The target was a DUF3060 domain-containing protein from the Telluria group.

Target sequence: MAKRLPARPFLLLMLVLGTAQGETRAEGVGPISVDAKTISVGGNGYHRSFPCNGRKLIVEGSDHVITTSGVCSDVEITGAKNQVDVAIAPQGTLDVAGTLHVVRWKSSGEPKQEISGIDNKVTRVR

Starting binder sequence: DKEEARRRFEILFKRFLNEAKTEEEKNIFAYFSNFLGRPDRYPKIMEEIFKKISDLYEEKPDISFEEFLEILKKYKKLIEKEE

Computed backbone of the complex, before any changes:
Amino acid sequence: MAKRLPARPFLLLMLVLGTAQGETRAEGVGPISVDAKTISVGGNGYHRSFPCNGRKLIVEGSDHVITTSGVCSDVEITGAKNQVDVAIAPQGTLDVAGTLHVVRWKSSGEPKQEISGIDNKVTRVR
Amino acid sequence: DKEEARRRFEILFKRFLNEAKTEEEKNIFAYFSNFLGRPDRYPKIMEEIFKKISDLYEEKPDISFEEFLEILKKYKKLIEKEE
Repeated sequence: MAKRLPARPFLLLMLVLGTAQGETRAEGVGPISVDAKTISVGGNGYHRSFPCNGRKLIVEGSDHVITTSGVCSDVEITGAKNQVDVAIAPQGTLDVAGTLHVVRWKSSGEPKQEISGIDNKVTRVR
Repeated sequence: DKEEARRRFEILFKRFLNEAKTEEEKNIFAYFSNFLGRPDRYPKIMEEIFKKISDLYEEKPDISFEEFLEILKKYKKLIEKEE
């Protein structure tokens, strides 16, 4: 009887779908992915630094504070209230959309810019 | 009048975005923030949301965070059904 509990395997499937394996820290939650081509930050509330090293930087979600070292090939920021400091490749792209972002960027050239949304503050720095 | 409805929605949205605390609340506001900056990429239902909020504001100017959030939740589900 105990070994034959099909209804209980249903509970195990529910646990597999749960987020107990995810990050639940007060300052940041959600997916972060870093591979050879891309740094991707989703979720909310991460305060992180990444060496871009020619990768694309993607920031989604809200309340992230992201700084980078090195040069990112491209930058895409969406969501709300993200603060990002970044260096962008001279032939790269900067795409900012959403609400209340603060983006400080620098480049040795003139990356393509697409800046849209509500009350975003996007500033080129030295 | 559509511009006024959108403007009212955006003012309330920004205010209540700053009140979002839980992961679920922040995810809902981030979801809609992705549309607000790109009107050429809106689901058409966004205009319905603007009108709904504007109409409610005229009836009750001190809409609560919970009332606003429940409307966003409802429309997020409607948008997801159309996908």

All structures and binding changes described here were predicted by computation, and none was observed experimentally.

The first candidate carried K14Y. In helix 1 of the binder, K14 lay against the target's I118 and D119 and formed a salt bridge with the aspartate. Compared with the parent, here the starting design, predicted binding was far worse. No reliable bound arrangement emerged, and the mutation was dropped. Tyrosine probably failed because it replaced a flexible, positively charged side chain with a bulky ring that could not pair with D119.

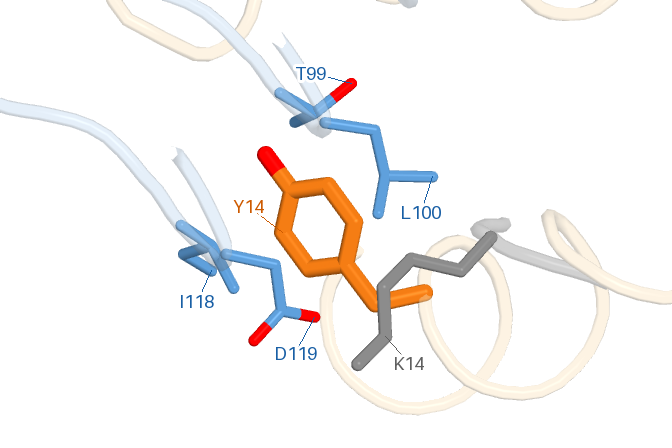
K14Y beside the target's T99, L100, I118 and D119, with the old side chain in gray, the new one in orange and target residues in blue. Dashes in these pictures mark polar contacts in a single prediction; the discussion ignores those that don't recur across predictions.

I71L changed a helix 4 residue that had no persistent contact with the target. This binder was expected to bind about as avidly as the parent, which was retained. Leucine also stayed clear of the interface, while the hydrogen bond to the target's S116 passed from the binder's G37 backbone to its R38. Exchanging similar hydrophobic residues so far from the target apparently mattered little.

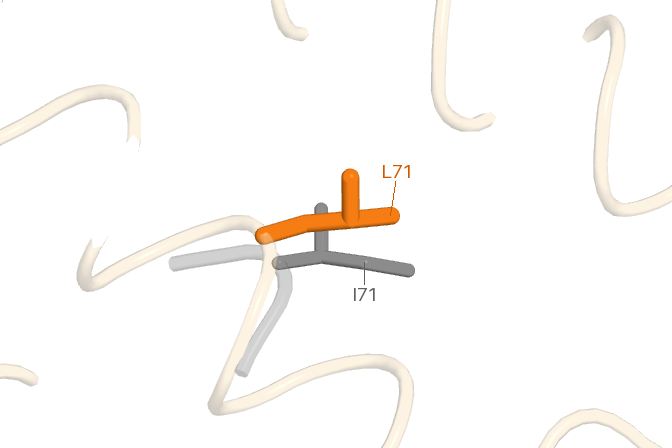
I71L, with no target residue near enough to be drawn.

In helix 2, A30 rested on the target's G61. When A30N was introduced, predicted binding held roughly steady, and alanine stayed. The asparagine kept the G61 contact and added a hydrogen bond to the target's N44. Nearby, the binder's E23 and S33 gained hydrogen bonds, but S33 stopped packing against the target's G79 and G37 lost its bond to S116. The gains and losses may simply have cancelled.

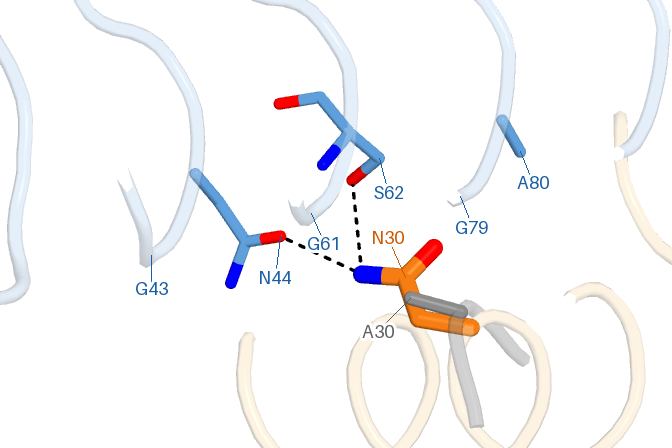
A30N among the target's G43, N44, G61, S62, G79 and A80.

F32M also fell in helix 2, at a position with no lasting target contact. It came out far ahead of the parent in predicted binding and became the new parent. Methionine made no lasting contact either. The binder's R38 took over the hydrogen bond to the target's S116 from G37 and moved off A97, but I71L had produced the same hydrogen-bond exchange without benefit. The contacts therefore did not explain the gain, though a flexible side chain might have let the helix settle better within the binder.

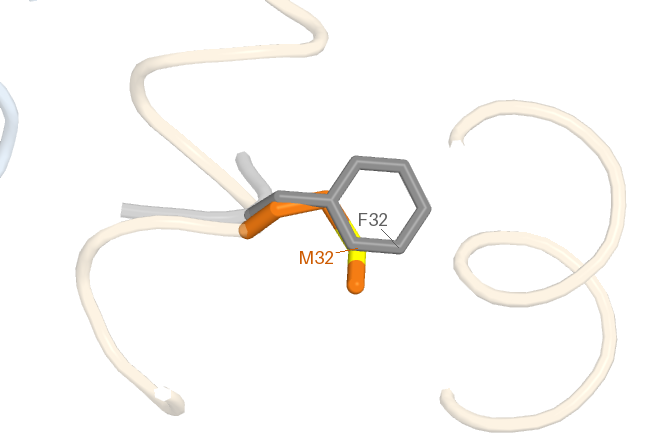
F32M, with no target residue within drawing distance.

E23D shortened a helix 2 side chain that touched the target's V29 and N44 and hydrogen-bonded to the latter. The resulting binder was predicted to bind more avidly than the parent, and the mutation was carried forward. Aspartate kept the bond to N44 but gave up the packing. With no contact added, the reason was uncertain; perhaps a shorter, less mobile side chain suited this spot near the start of the helix.

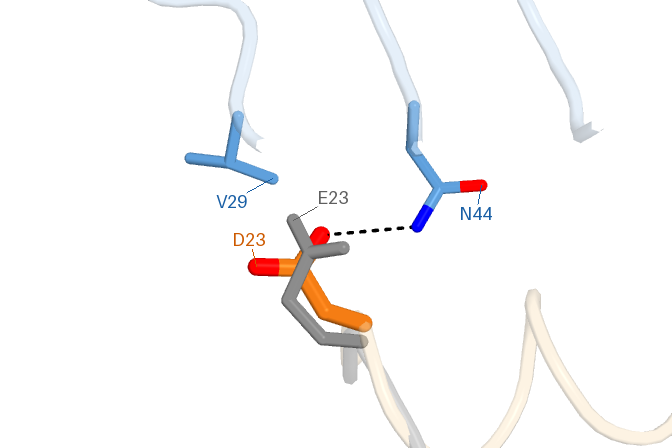
E23D next to the target's V29 and N44.

A turn further along, the binder's N27 also hydrogen-bonded to the target's N44. With N27D in the parent, modelled binding was essentially unchanged, and the mutation was not kept. Aspartate preserved that bond, although the binder's S33 lost its bonds to the backbone of the target's G79 and T99. Amide and carboxylate can each accept a hydrogen bond, which was probably all N44 required.

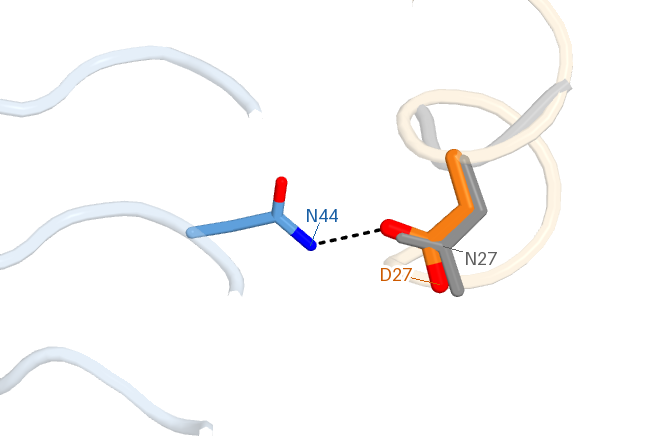
N27D and the target's N44, with the old binder superposed on the new pose.

The next candidate was S33H. From helix 2, S33 hydrogen-bonded to the target's T99 side chain and to the backbone of G79 and T99. The prediction was far worse than for the parent, so serine remained. The model could not place the binder with confidence. A serine within reach of the target's main chain has little space around it, and an imidazole ring probably did not fit.

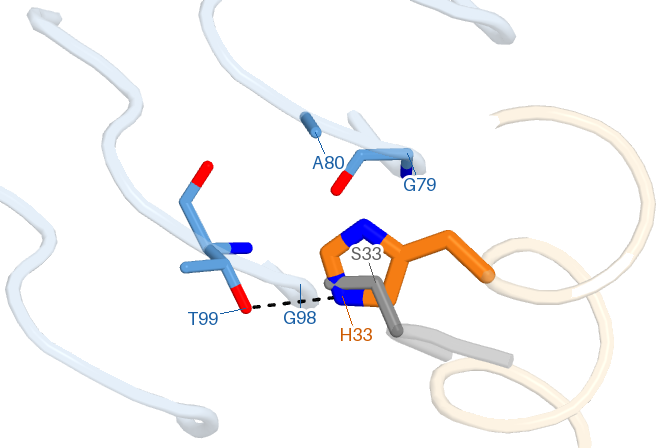
S33H facing the target's G79, A80, G98 and T99.

L17I altered the helix 1 leucine that packed against the target's A80, K81 and T99. This candidate was expected to bind about as well as the parent and did not replace it. Isoleucine held on to K81 and T99 but lost A80, and the binder's S33 again lost its bonds to the target backbone. A hydrophobic side chain of the same size seemed sufficient, even with different branching.

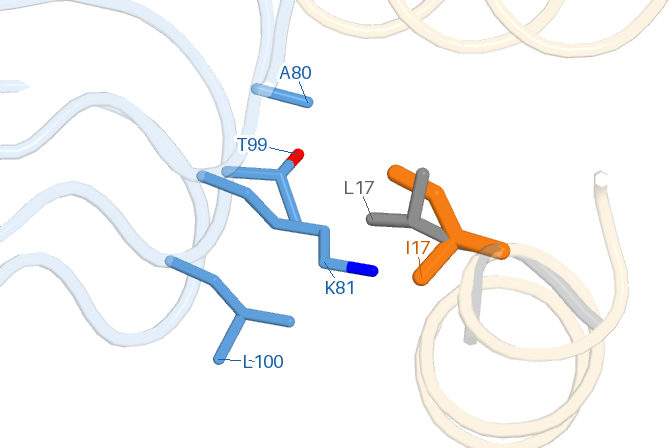
L17I against the target's A80, K81, T99 and L100.

D23P returned to the binder's position 23, where aspartate hydrogen-bonded to the target's N44. On making this change, computed binding stayed about level, and aspartate was retained. Proline gave up the hydrogen bond and leaned on the target's V29 instead. Proline is often tolerated in the first turn of a helix, and the result suggested that compactness mattered more here than the bond to N44.

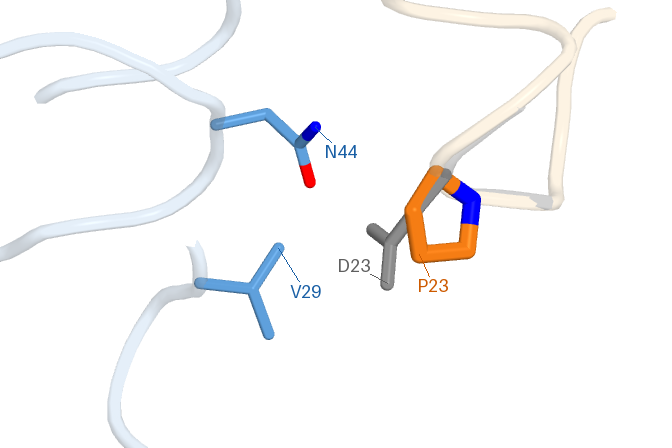
D23P near the target's V29 and N44, with the old binder overlaid on the new pose.

In F13L, the residue replaced was a helix 1 phenylalanine lying against the target's T99. Predicted binding was worse than the parent's, and the candidate was set aside. Leucine only grazed T99. The binder's S33 lost its bonds to the target backbone, while R38 gained contact with the target's A97. Since the S33 bonds had disappeared harmlessly before, the likelier cause was that leucine lacked the ring's reach and surface.

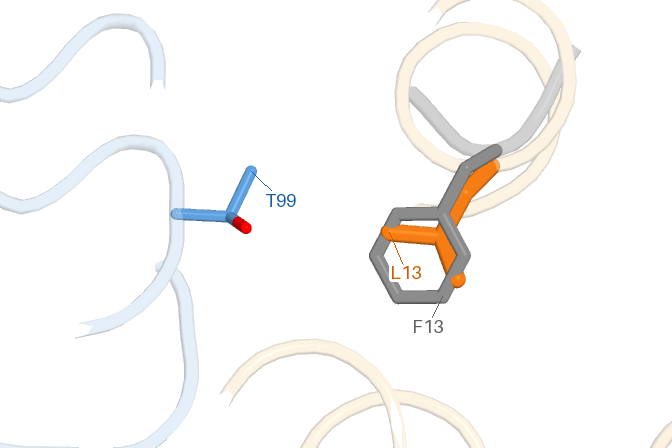
F13L alongside the target's T99.

S33N offered another polar replacement for the serine that bonded to the target's G79 and T99. The binder carrying it was predicted to bind far less avidly than the parent and was discarded. As with histidine, there was no dependable model of the complex. Asparagine is a capable hydrogen-bonding partner, so the shared problem was probably size, with polarity unable to make up for crowding.

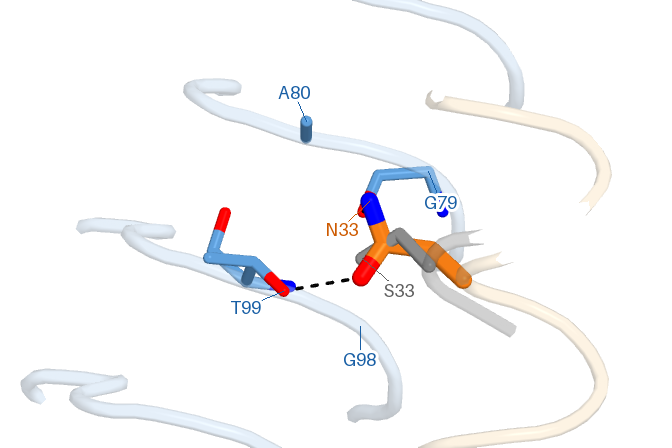
S33N opposite the target's G79, A80, G98 and T99.

A30M lengthened the helix 2 alanine, which in the current parent touched the target's G61 and G79. When it was introduced, predicted binding fell sharply, and the parent stood. No convincing docked structure was obtained. Glycines let a helix approach the target's backbone closely. That narrow space had apparently accommodated asparagine, which could bond to the target's N44, but not the longer, nonpolar methionine.

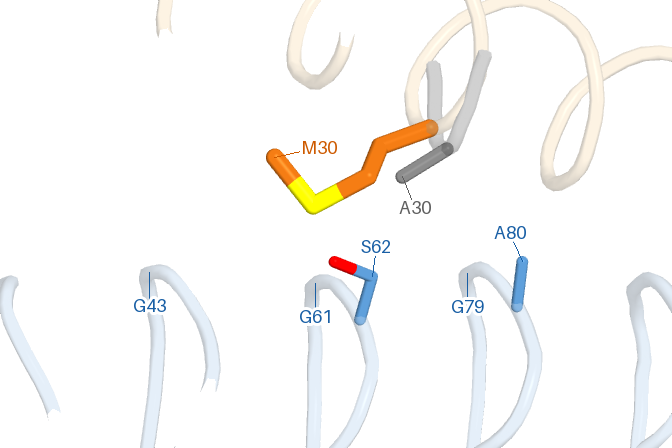
A30M with the target's G43, G61, S62, G79 and A80.

L17A trimmed the leucine that covered the target's A80, K81 and T99. Against the parent, the computed result was far worse, and leucine was kept. Alanine merely brushed K81. Along helix 2, D23 lost its bond to the target's N44, A30 its contact with G79, and S33 its bond to the T99 backbone. Removing the hydrophobic bulk probably left a gap and loosened the seating of the neighbouring helix.

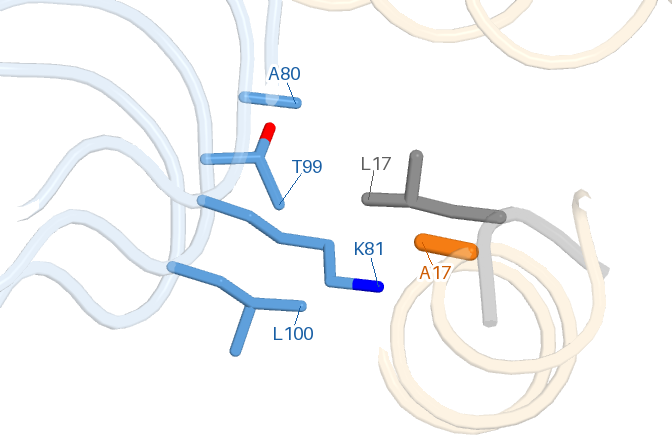
L17A across from the target's A80, K81, T99 and L100.

G37A added a methyl group at the end of helix 2, where glycine made only a glancing contact with the target's G117. This binder was expected to bind far more avidly than the parent, and it became the new parent. Alanine packed against the target's A97 and S116. The methyl probably filled a small space on those strands and may also have steadied the helix. The gain came even though the binder's A30 lost contact with G79 and S33 lost its bonds to the target backbone.

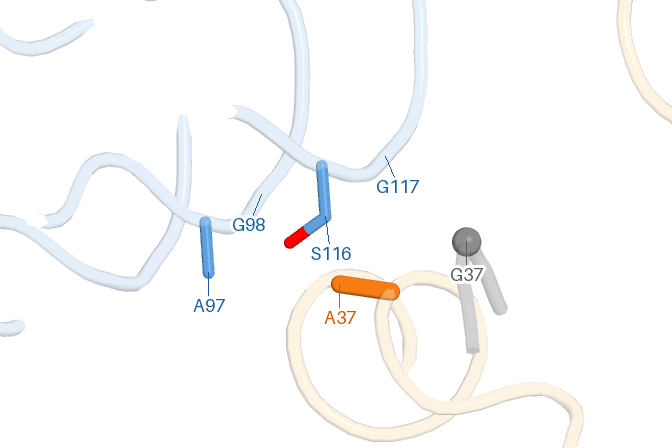
G37A beside the target's A97, G98, S116 and G117.

L17W put a large aromatic residue in place of the leucine on the target's A80, K81 and T99. With this mutation, modelled binding declined steeply, so it was not adopted. Tryptophan kept A80 and K81 but traded T99 for L100. The binder's S33 regained a bond to the target's G79 backbone and R38 formed a salt bridge with D95, whereas K14 slipped off L100, and D23 and K26 lost their interactions with N44. The indole appeared too large, shifting the binder out of register.

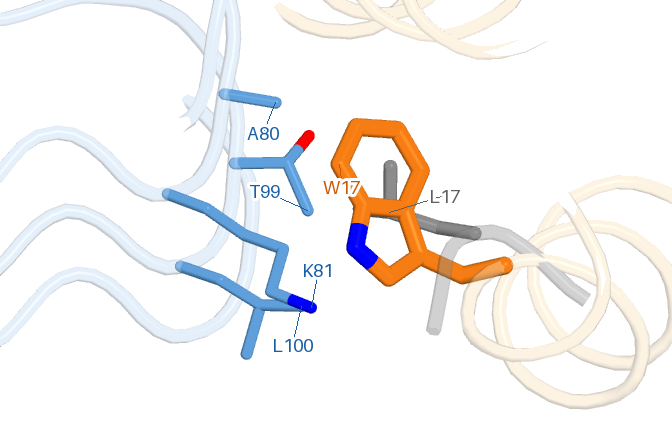
L17W over the target's A80, K81, T99 and L100.

N34L removed the helix 2 amide that hydrogen-bonded to the backbone of the target's G79. The candidate ranked below the parent in predicted binding and went no further. Leucine made only faint contact with the target's T78 and A97, although the binder's S33 now packed against G79. A nonpolar side chain cannot satisfy a backbone polar group, and the slight packing apparently did not compensate.

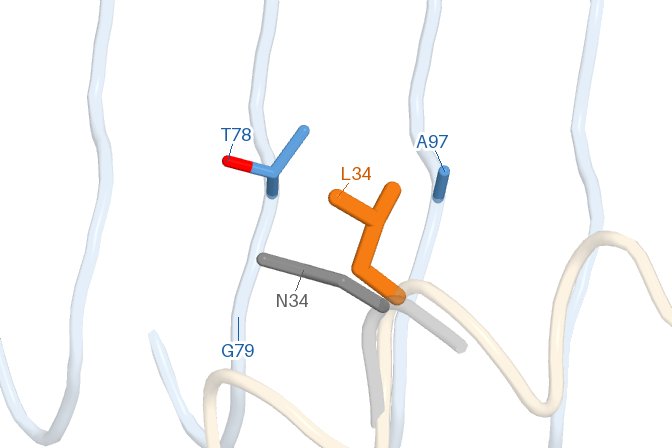
N34L near the target's T78, G79 and A97.

E10Y changed the helix 1 glutamate that lay against the target's I118. The mutant was predicted to bind about as avidly as the parent, which remained in place. Tyrosine packed against the same isoleucine. The position seemed to need only some side-chain surface there, with neither the charge nor the ring offering a clear advantage.

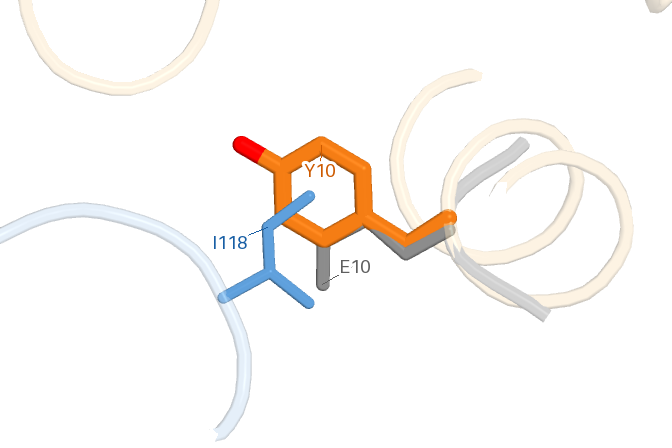
E10Y against the target's I118.

F13Q placed a polar side chain where phenylalanine packed on the target's T99. Once it was introduced, predicted binding dropped a long way, and phenylalanine was retained. Glutamine left T99 and scarcely reached the target's I118. The binder's K14 lost contact with L100 and D23 lost its bond to N44, while N34 picked up the target's T78 and R38 a salt bridge with E76. Together with F13L, this suggested that both the size and the hydrophobicity of the ring helped seat helix 1.

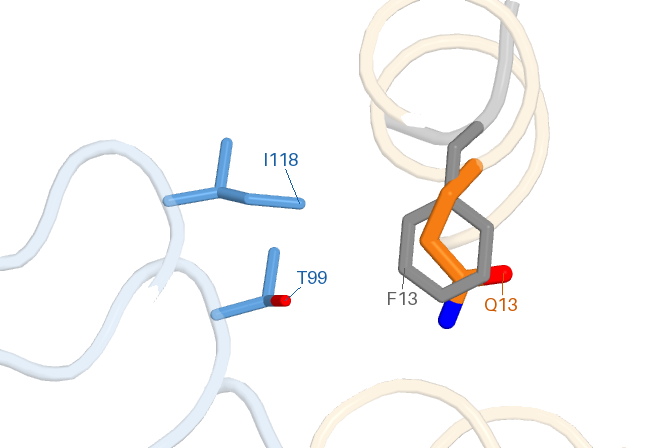
F13Q with the target's T99 and I118.

The best design combined F32M, E23D and G37A. It was predicted to bind far better than the starting binder, with a confidently modelled interface.

Final binder sequence: DKEEARRRFEILFKRFLNEAKTDEEKNIFAYMSNFLARPDRYPKIMEEIFKKISDLYEEKPDISFEEFLEILKKYKKLIEKEE

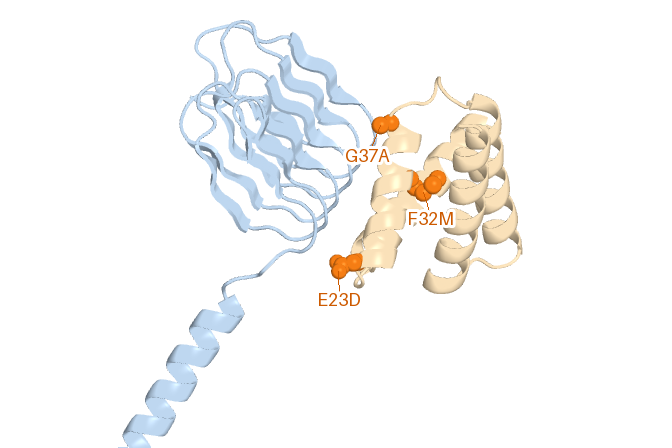
The final complex, with the target in pale blue, the binder in pale orange and the side chains that differ from the start as orange spheres.

For this target, the predictions favored a helix 1 that supplied hydrophobic bulk and a well-placed charge. Phenylalanine at 13 covered the target's T99, leucine or isoleucine at 17 met K81 and T99, and K14 paired with D119 while lying against L100 and I118. The binder's N18 bond to K81, K26 salt bridge to D63 and L36 packing on I118 completed the interface but were not tested.

Along helix 2, the predictions favored small side chains where the target's backbone came close: alanine or asparagine at 30, serine at 33, and alanine over glycine at 37. N34 provided a polar partner for the target's G79 backbone. Near the target's N44, position 23 took aspartate or proline and position 27 asparagine or aspartate, while position 10 accepted glutamate or tyrosine against I118. Methionine was preferred at 32 despite making no steady target contact. The changes to avoid, by these predictions, were enlarging S33, placing a long nonpolar side chain at 30, making 17 much smaller or larger, and giving up the ring at 13, the lysine at 14 or the amide at 34.